Side-chain changes in an antibody Fv against a DUF4406 domain-containing protein

The starting design is an antibody Fv that has no reliably modelled position on its target, a DUF4406 domain-containing protein. All structures and outcomes here are computed predictions, and none has been checked at the bench.

Target: MIKLDPTKMYYLSHPCTSMGTMAENKNHEQECADDILGSQEGVSYRSRPWKNKIKLVRPLTLIPECMPGYEAMKRCMLILASCDAIVMCGDWKQSEGCKMELQAAKANGLEVLYYEQVVKD

Starting Fv: VH: EVQLVQSGAEVKKPGASVKVSCKASGYTIADYATHWVRQAPGQGLEWIGYIVAGFGTTVYRRKFQGRVTMTADTSTSTVYMELSSLRSEDTAVYYCARGHFGFWSSGFDYWGQGTLVTVSS VL: DVQVTQSPSSLSASVGDRVTITCRSSQSLTEYDGDNQLSWYLHKPGKAPQLLIYEASKRASGVPDRFSGSGSGTDFTLTISSLQPEDFATYYCQQSYRGPLTFGQGTKVEIK

Predicted complex (target, then binder):
């Protein structure tokens, strides 16, 4: 298991609408975040996320659902550029949005991580 | 037939700006990344950055950040690269090149013919 | 940044010779899915670069069979099995594993 650095910001990339409903994807993304935080620091503070030491940046919780997809993606790219790393979660290979995020992360020189590398068995 | 045609050679003074165009035919630029690469005299190839025309999203190599702006006009199938505050070391042949959206491993399969930009006092 | 270094910087060869150019990366270019993020280009003065090989070993469309790529991780090779007069050019490897995208310094192949 790769240990995450508490001084760095980690962008969590997860499908939004391409692999099920938005509600299903948001629930699964929350489970991915819990698994990462649980593996890295033993607990996920869902209602008080500022208590977690690992800084997960989670666009599915930050971008308004009413925002048009084009504008949402532009906002995500700005957020991603401020992060130190990306963590690829869910069925991201089947998501055009996740693949675009991965390419931008690579181009900006971000560290690229995958869910399986940062969680316990 | 995929083709990229660039604007003609330019001679500029230090401190000026240059805007190079890259007109695409035979494909939809919105579906691809367009990269810019330059070669100074006697030097190798240097990557500048890319634009994804479909979203207008850009990534610039850090040394060019603040001096380069890439834009696209999907209605004319044309991508632009503008480089400001020109210096003599910016003298180079500038190429546009098509990159695959979603997978970088496919390389740059089509290139423009190149645009010589000469910066001299 | 990911650095890629080519060897040799230049070489002279005769038509029909087997030519080998190496590219070494400062870190592994093997992506999560096993694909190697390395491409090879041919570049002649006054012309656009031409893609020869992508994903370390796959020939681009229209590229003759005499060009082949191999390698993984940090060590990669471009081979020209039987050099032709039109193959005199400068050859570049390019990594696309992590930005900034970087090219090798080039290998100039001269025909004797």
């Amino acid at each position: 298991m790769i240990k995450l650095d508490p001084t760095k910001m980690y962008y969590l990339s997860h499908p939004c609408t391409s692999m099920g409903t938005m509600a299903e994807n948001k629930n699964h993304e929350q489970e991915c975040a819990d698994d990462i935080l649980g593996s890295q620091e033993g607990v996920s503070y869902r209602s008080r996320p500022w208590k977690n030491k690992i800084k997960l940046v989670r666009p599915l919780t930050l971008i308004p659902e009413c925002m048009p997809g084009y504008e949402a993606m532009k906002r995500c790219m700005l957020i991603l550029a401020s992060c130190d790393a990306i963590v690829m979660c869910g069925d991201w290979k089947q998501s055009e949005g996740c693949k675009m995020e991965l390419q931008a992360a690579k181009a900006n020189g971000l560290e690229v991580l995958y869910y399986e590398q940062v969680v316990k068995d | 037939e995929v083709q990229l045609v660039q604007s003609g050679a330019e001679v500029k003074k230090p401190g000026a700006s240059v805007k190079v165009s890259c007109k695409a035919s035979g494909y939809t630029i919105a579906d691809y990344a367009t990269h810019w690469v330059r070669q100074a005299p006697g030097q190798g190839l240097e990557w500048i950055g890319y634009i994804v025309a479909g979203f207008g999203t850009t990534v610039y190599r850090r040394k060019f950040q603040g001096r380069v702006t890439m834009t696209a006009d999907t209605s004319t199938s044309t991508v632009y690269m503008e480089l400001s505050s020109l210096r003599s070391e910016d003298t180079a042949v500038y190429y546009c090149a098509r990159g695959h959206f979603g997978f970088w491993s496919s390389g740059f399969d089509y290139w423009g013919q190149g645009t010589l930009v000469t910066v001299s006092s | 940044d990911v650095q890629v270094t080519q060897s040799p910087s230049s070489l002279s060869a005769s038509v029909g010779d087997r030519v080998t150019i190496t590219c070494r990366s400062s870190q592994s270019l093997t992506e999560y899915d096993g694909d190697n993020q390395l491409s090879w280009y041919l570049h002649k003065p006054g012309k656009a670069p031409q893609l020869l090989i992508y994903e370390a070993s796959k020939r681009a469309s229209g590229v003759p069979d005499r060009f082949s790529g191999s390698g993984s991780g940090t060590d990669f090779t471009l081979t020209i099995s039987s050099l032709q007069p039109e193959d005199f050019a400068t050859y570049y490897c390019q990594q696309s594993y992590r930005g900034p995208l970087t090219f090798g310094q080039g290998t100039k192949v001269e025909i004797k």

Numbering runs sequentially along each chain, and binder residues are marked heavy or light. Each mutant is built on and compared with the current lead, initially the starting design.

Heavy F103→L in CDR-H3, together with light G99→L in CDR-L3, gives a poorer predicted binder. One change trades an aromatic ring for a branched aliphatic group, and the other adds bulk at a flexible glycine. Neither design docks convincingly, so contacts cannot say which matters.

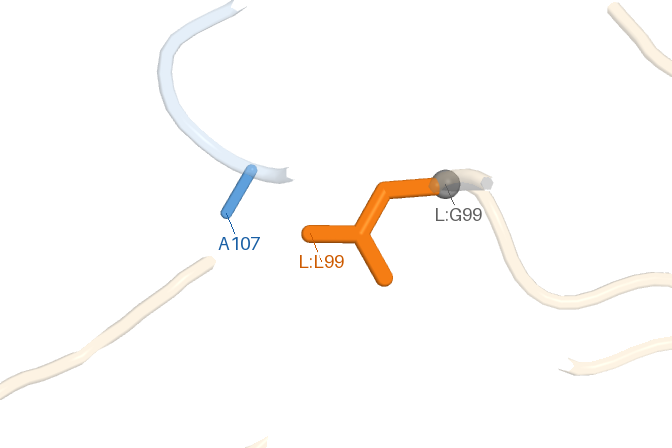
Light G99→L is shown near target A107, with the old binder laid onto the new pose, the old side chain gray, the new one orange and target residues blue. Only one of the repeated predictions is pictured each time, with dashes for its possible hydrogen bonds; the text counts only contacts that most of the models share.

With heavy W104→Q in CDR-H3 and light R98→L in CDR-L3, the Fv is predicted to bind worse. It gives up a large aromatic surface and a positive charge at once. Its placement stays uncertain, and the effects cannot be separated.

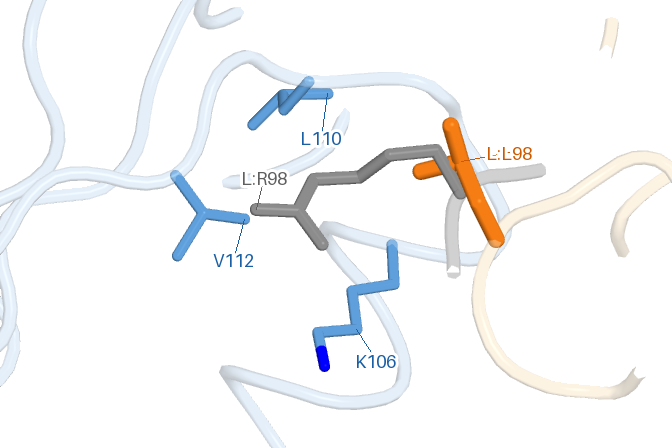
Light R98→L is shown with target K106, L110 and V112.

Light Y32→F in CDR-L1 is inferior by the score. Only a hydroxyl is removed, which suggests that the polar tip is useful, though there is no dependable pose to reveal a partner for it.

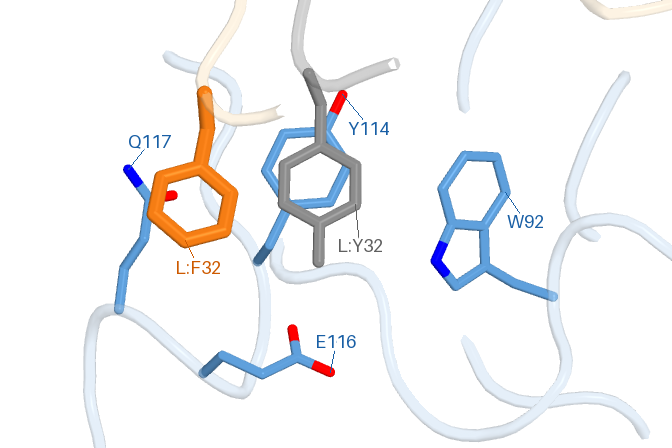
Light Y32→F appears with target W92, Y114, E116 and Q117.

Combining light Y32→K with light R98→D yields what is expected to be a weaker binder. A ring becomes a flexible cation and a charge in CDR-L3 is reversed, but no trustworthy contacts explain the result. The starting design remains the current lead.

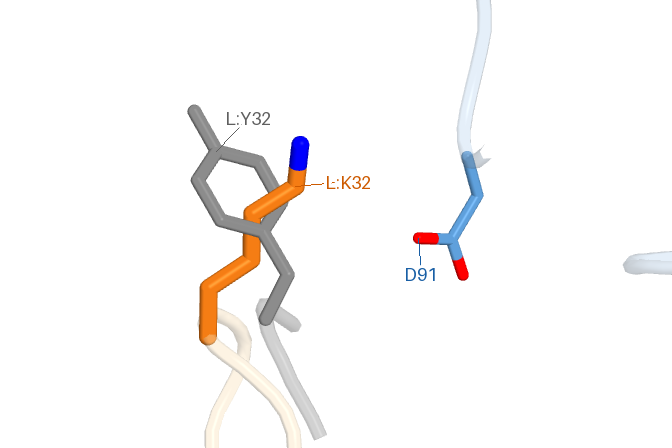
Light Y32→K is drawn near target D91, with the old binder laid onto the new pose.

Heavy F55→Q in CDR-H2 plus heavy F103→K makes a better predicted binder, and both changes are carried forward. The Fv now takes a defined position against a target helix, where heavy Q55 rests on target M100 and heavy K103 just grazes target Q103. Polar side chains may suit these sites better than phenylalanine, but this pairing cannot divide the credit.

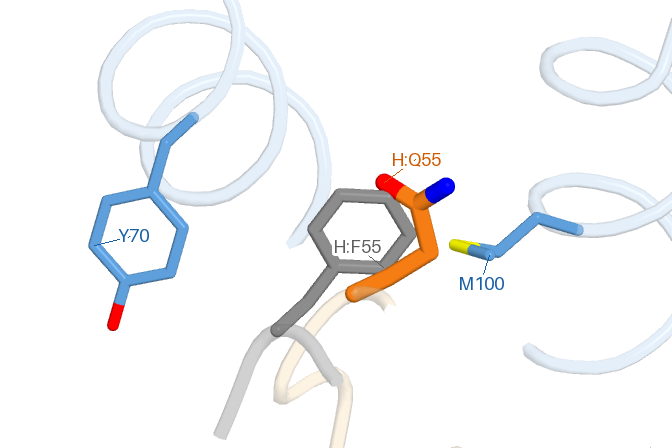
Heavy F55→Q is shown with target Y70 and M100.

Heavy S105→I in CDR-H3 is predicted to bind far better and becomes the current lead. Serine has no lasting contact with the target, whereas isoleucine lies against target K106 and A107. A branched hydrocarbon can cover both the alanine methyl and the aliphatic stem of the lysine. That fit probably outweighs heavy W104 losing its contact with target A107.

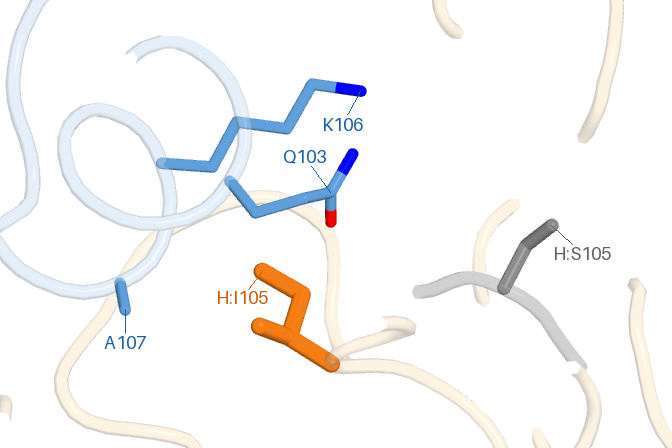
Heavy S105→I is drawn with target Q103, K106 and A107, with the old binder laid onto the new pose.

With light G99→S, the modelled interface deteriorates sharply. In the current lead, this glycine makes a backbone-to-backbone hydrogen bond with target K106, while the serine mutant has no settled pose. Glycine allows close approach and unusual backbone angles, and the bond may depend on either.

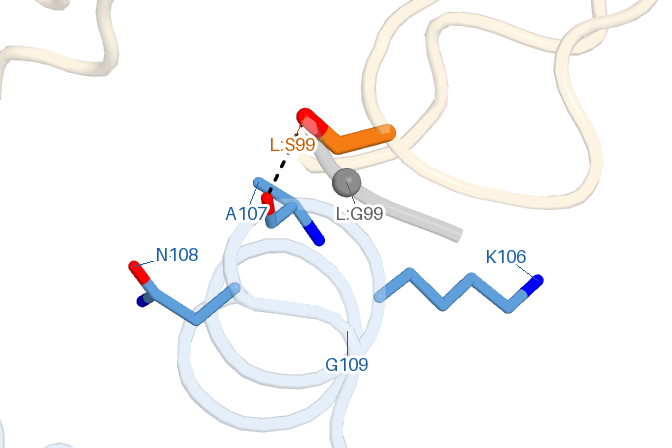
Light G99→S appears beside target K106, A107, N108 and G109.

Light G99→F is a much poorer predicted binder. The docking that supports the backbone bond to target K106 again becomes uncertain. Since small polar serine and large nonpolar phenylalanine both fare badly, the likely problem is having a side chain here at all.

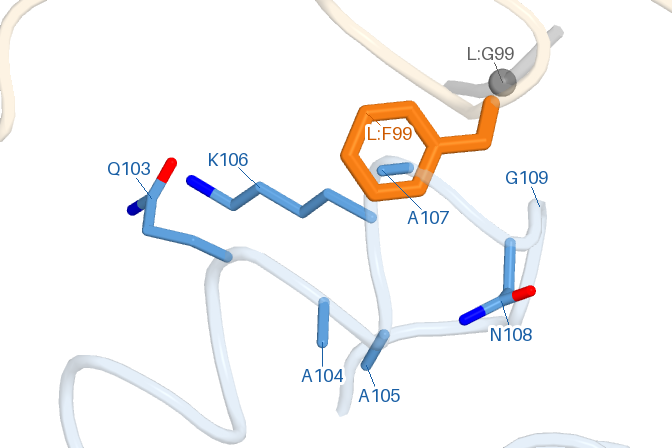
Light G99→F is shown along target Q103 to G109, with the mutant laid onto the earlier design's pose.

Heavy V59→I in CDR-H2 is far inferior by the score. Valine nestles against target A104 and A107, and with isoleucine the Fv cannot be placed reliably. Alanines let a partner come very near the helix, so there may be no room for even an extra methylene.

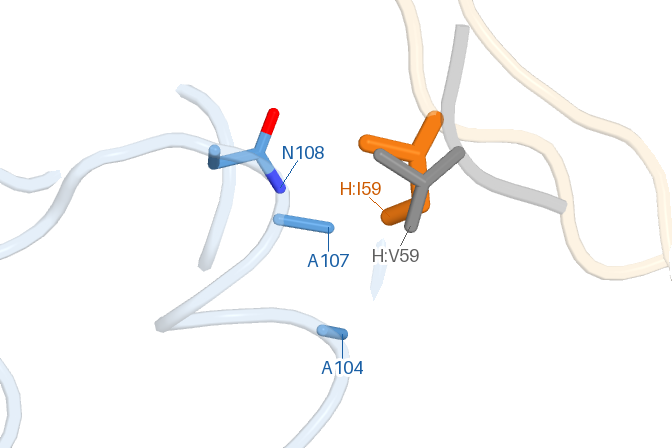
Heavy V59→I is shown with target A104, A107 and N108.

The heavy I105→Y mutant is expected to be a weaker binder. Tyrosine leans on target Q103, giving up isoleucine's packing against target K106 and A107. The long, flat ring apparently fits that patch less well than a compact aliphatic group, and isoleucine stays.

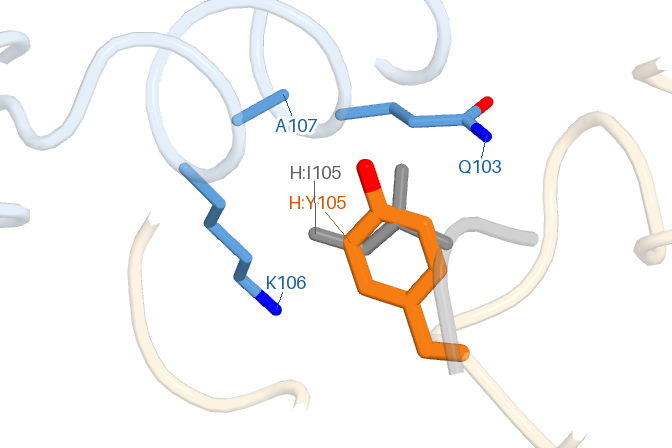
Heavy I105→Y appears with target Q103, K106 and A107, with the old binder laid onto the new pose.

With heavy T57→V in CDR-H2, the modelled interface improves, making this the current lead. Threonine touches target M77 and M100, and valine keeps both while also reaching target M73. Swapping a hydroxyl for a methyl preserves the shape and plausibly suits this greasy methionine cluster better. The gain comes despite heavy I105 slipping off target K106.

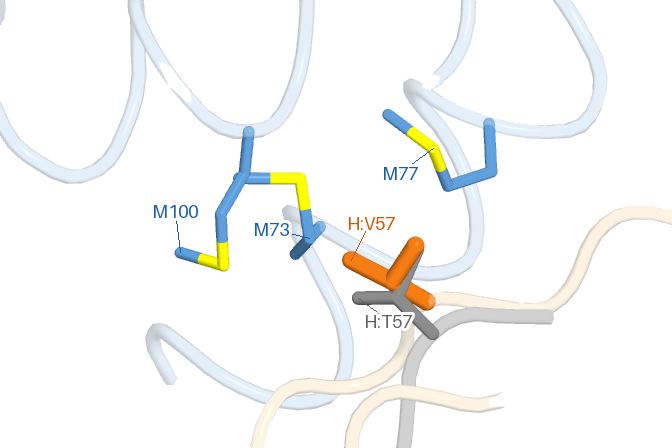
Heavy T57→V is shown with target M73, M77 and M100.

Heavy Q55→F, which restores the starting residue, is predicted to bind worse. Either side chain sits on target M100, but the mutant loses a hydrogen bond from the backbone of heavy H100 to target Q103. The ring may therefore disturb CDR-H3 indirectly. This comparison isolates a preference for glutamine in the current lead, while leaving the contribution of heavy K103 unknown.

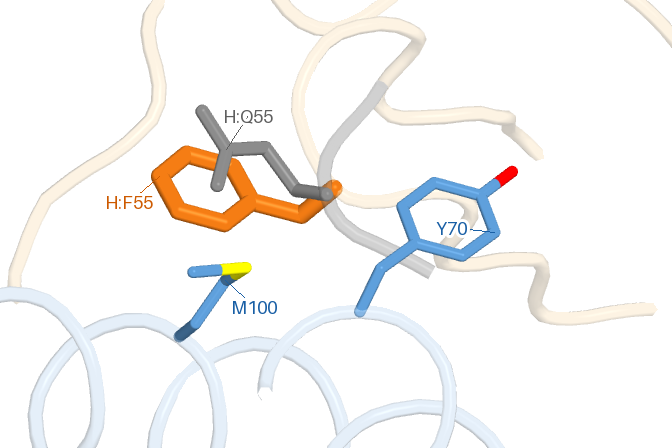
Heavy Q55→F is drawn with target Y70 and M100.

Heavy F101→P in CDR-H3 is superior by the score and is carried forward. Phenylalanine contacts target M100 and Q103, while proline has no persistent target contact. Elsewhere, heavy W104 gains packing against target M100 and heavy I105 returns to target K106, so proline may shape the loop to present those neighbours better. The heavy H100 bond to target Q103 disappears here too, so losing it need not make a design poorer.

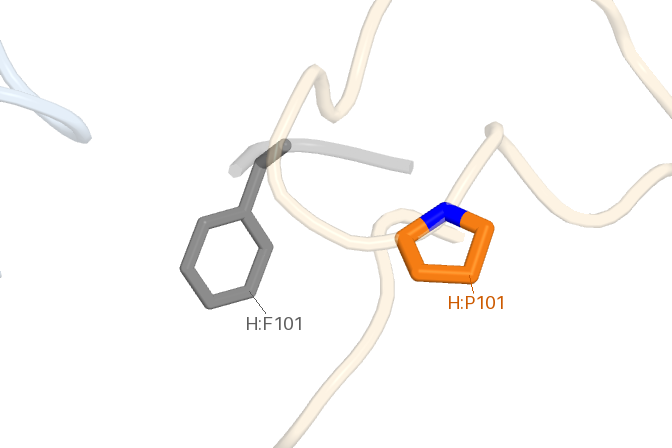
Heavy F101→P is shown with the old binder laid onto the new pose and no target residue near enough to draw.

Heavy V57→Y is expected to be a much weaker binder. Valine's seat among target M73, M77 and M100 gives way to an unresolved pose. Aromatic rings often pair well with methionine, so the likelier trouble is tyrosine's size or its hydroxyl.

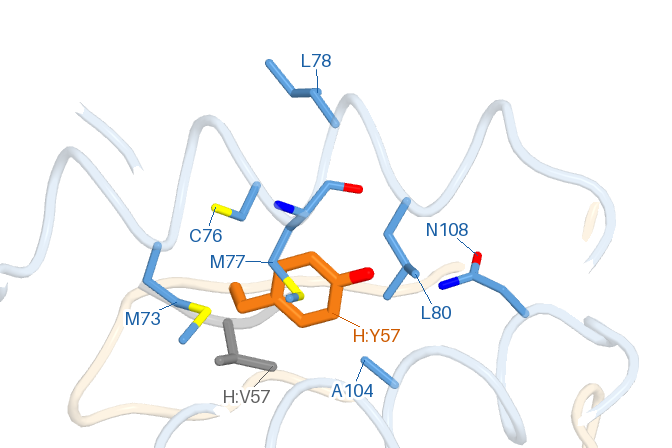
Heavy V57→Y is drawn with target residues including M73, M77 and A104, with the mutant laid onto the earlier design's pose.

For heavy V57→R, the prediction is far worse binding. A long, charged side chain replaces the valine facing the target methionines, and no dependable docking remains. Taken with threonine and tyrosine, this suggests that the site favors something both small and nonpolar.

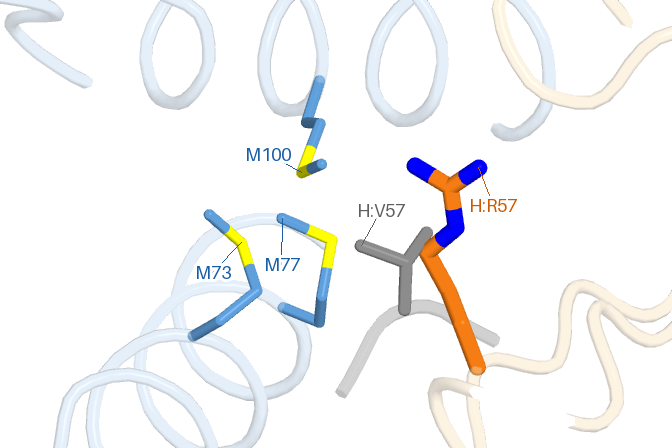
Heavy V57→R appears with target M73, M77 and M100.

The best design overall carries heavy F55→Q, T57→V, F101→P, F103→K and S105→I, with the light chain unchanged. It is predicted to bind far better than the start, and its interface is modelled with confidence.

Best design: VH: EVQLVQSGAEVKKPGASVKVSCKASGYTIADYATHWVRQAPGQGLEWIGYIVAGQGVTVYRRKFQGRVTMTADTSTSTVYMELSSLRSEDTAVYYCARGHPGKWISGFDYWGQGTLVTVSS VL: DVQVTQSPSSLSASVGDRVTITCRSSQSLTEYDGDNQLSWYLHKPGKAPQLLIYEASKRASGVPDRFSGSGSGTDFTLTISSLQPEDFATYYCQQSYRGPLTFGQGTKVEIK

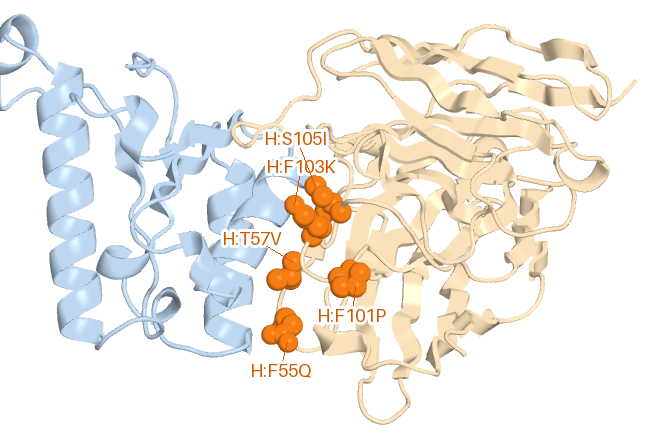
The whole final complex is shown with the target pale blue, the binder pale orange and side chains that differ from the start as orange spheres.

Against this target, the predictions favor compact nonpolar packing along the helical surface from K99 to A107 and the adjoining methionines. Heavy V57 fits target M73, M77 and M100, heavy V59 fits target A104 and A107, and heavy I105 covers target Q103, K106 and A107. Aromatics contribute too: heavy W104 lies across target K99, M100 and Q103, while heavy Y50 touches target A107 and hydrogen-bonds to the backbone of target A104. Glutamine is preferred to phenylalanine at heavy 55, as is proline at heavy 101, probably for loop shape.

On the light chain, the favored arrangement holds target K106 through a salt bridge from the acidic light E31 and a backbone hydrogen bond from light G99, with light Y32 resting on target Y114 and Q117. The predictions argue against adding a side chain at light 99, removing the hydroxyl at light 32, enlarging heavy V59 or I105, or placing bulk or charge at heavy 57.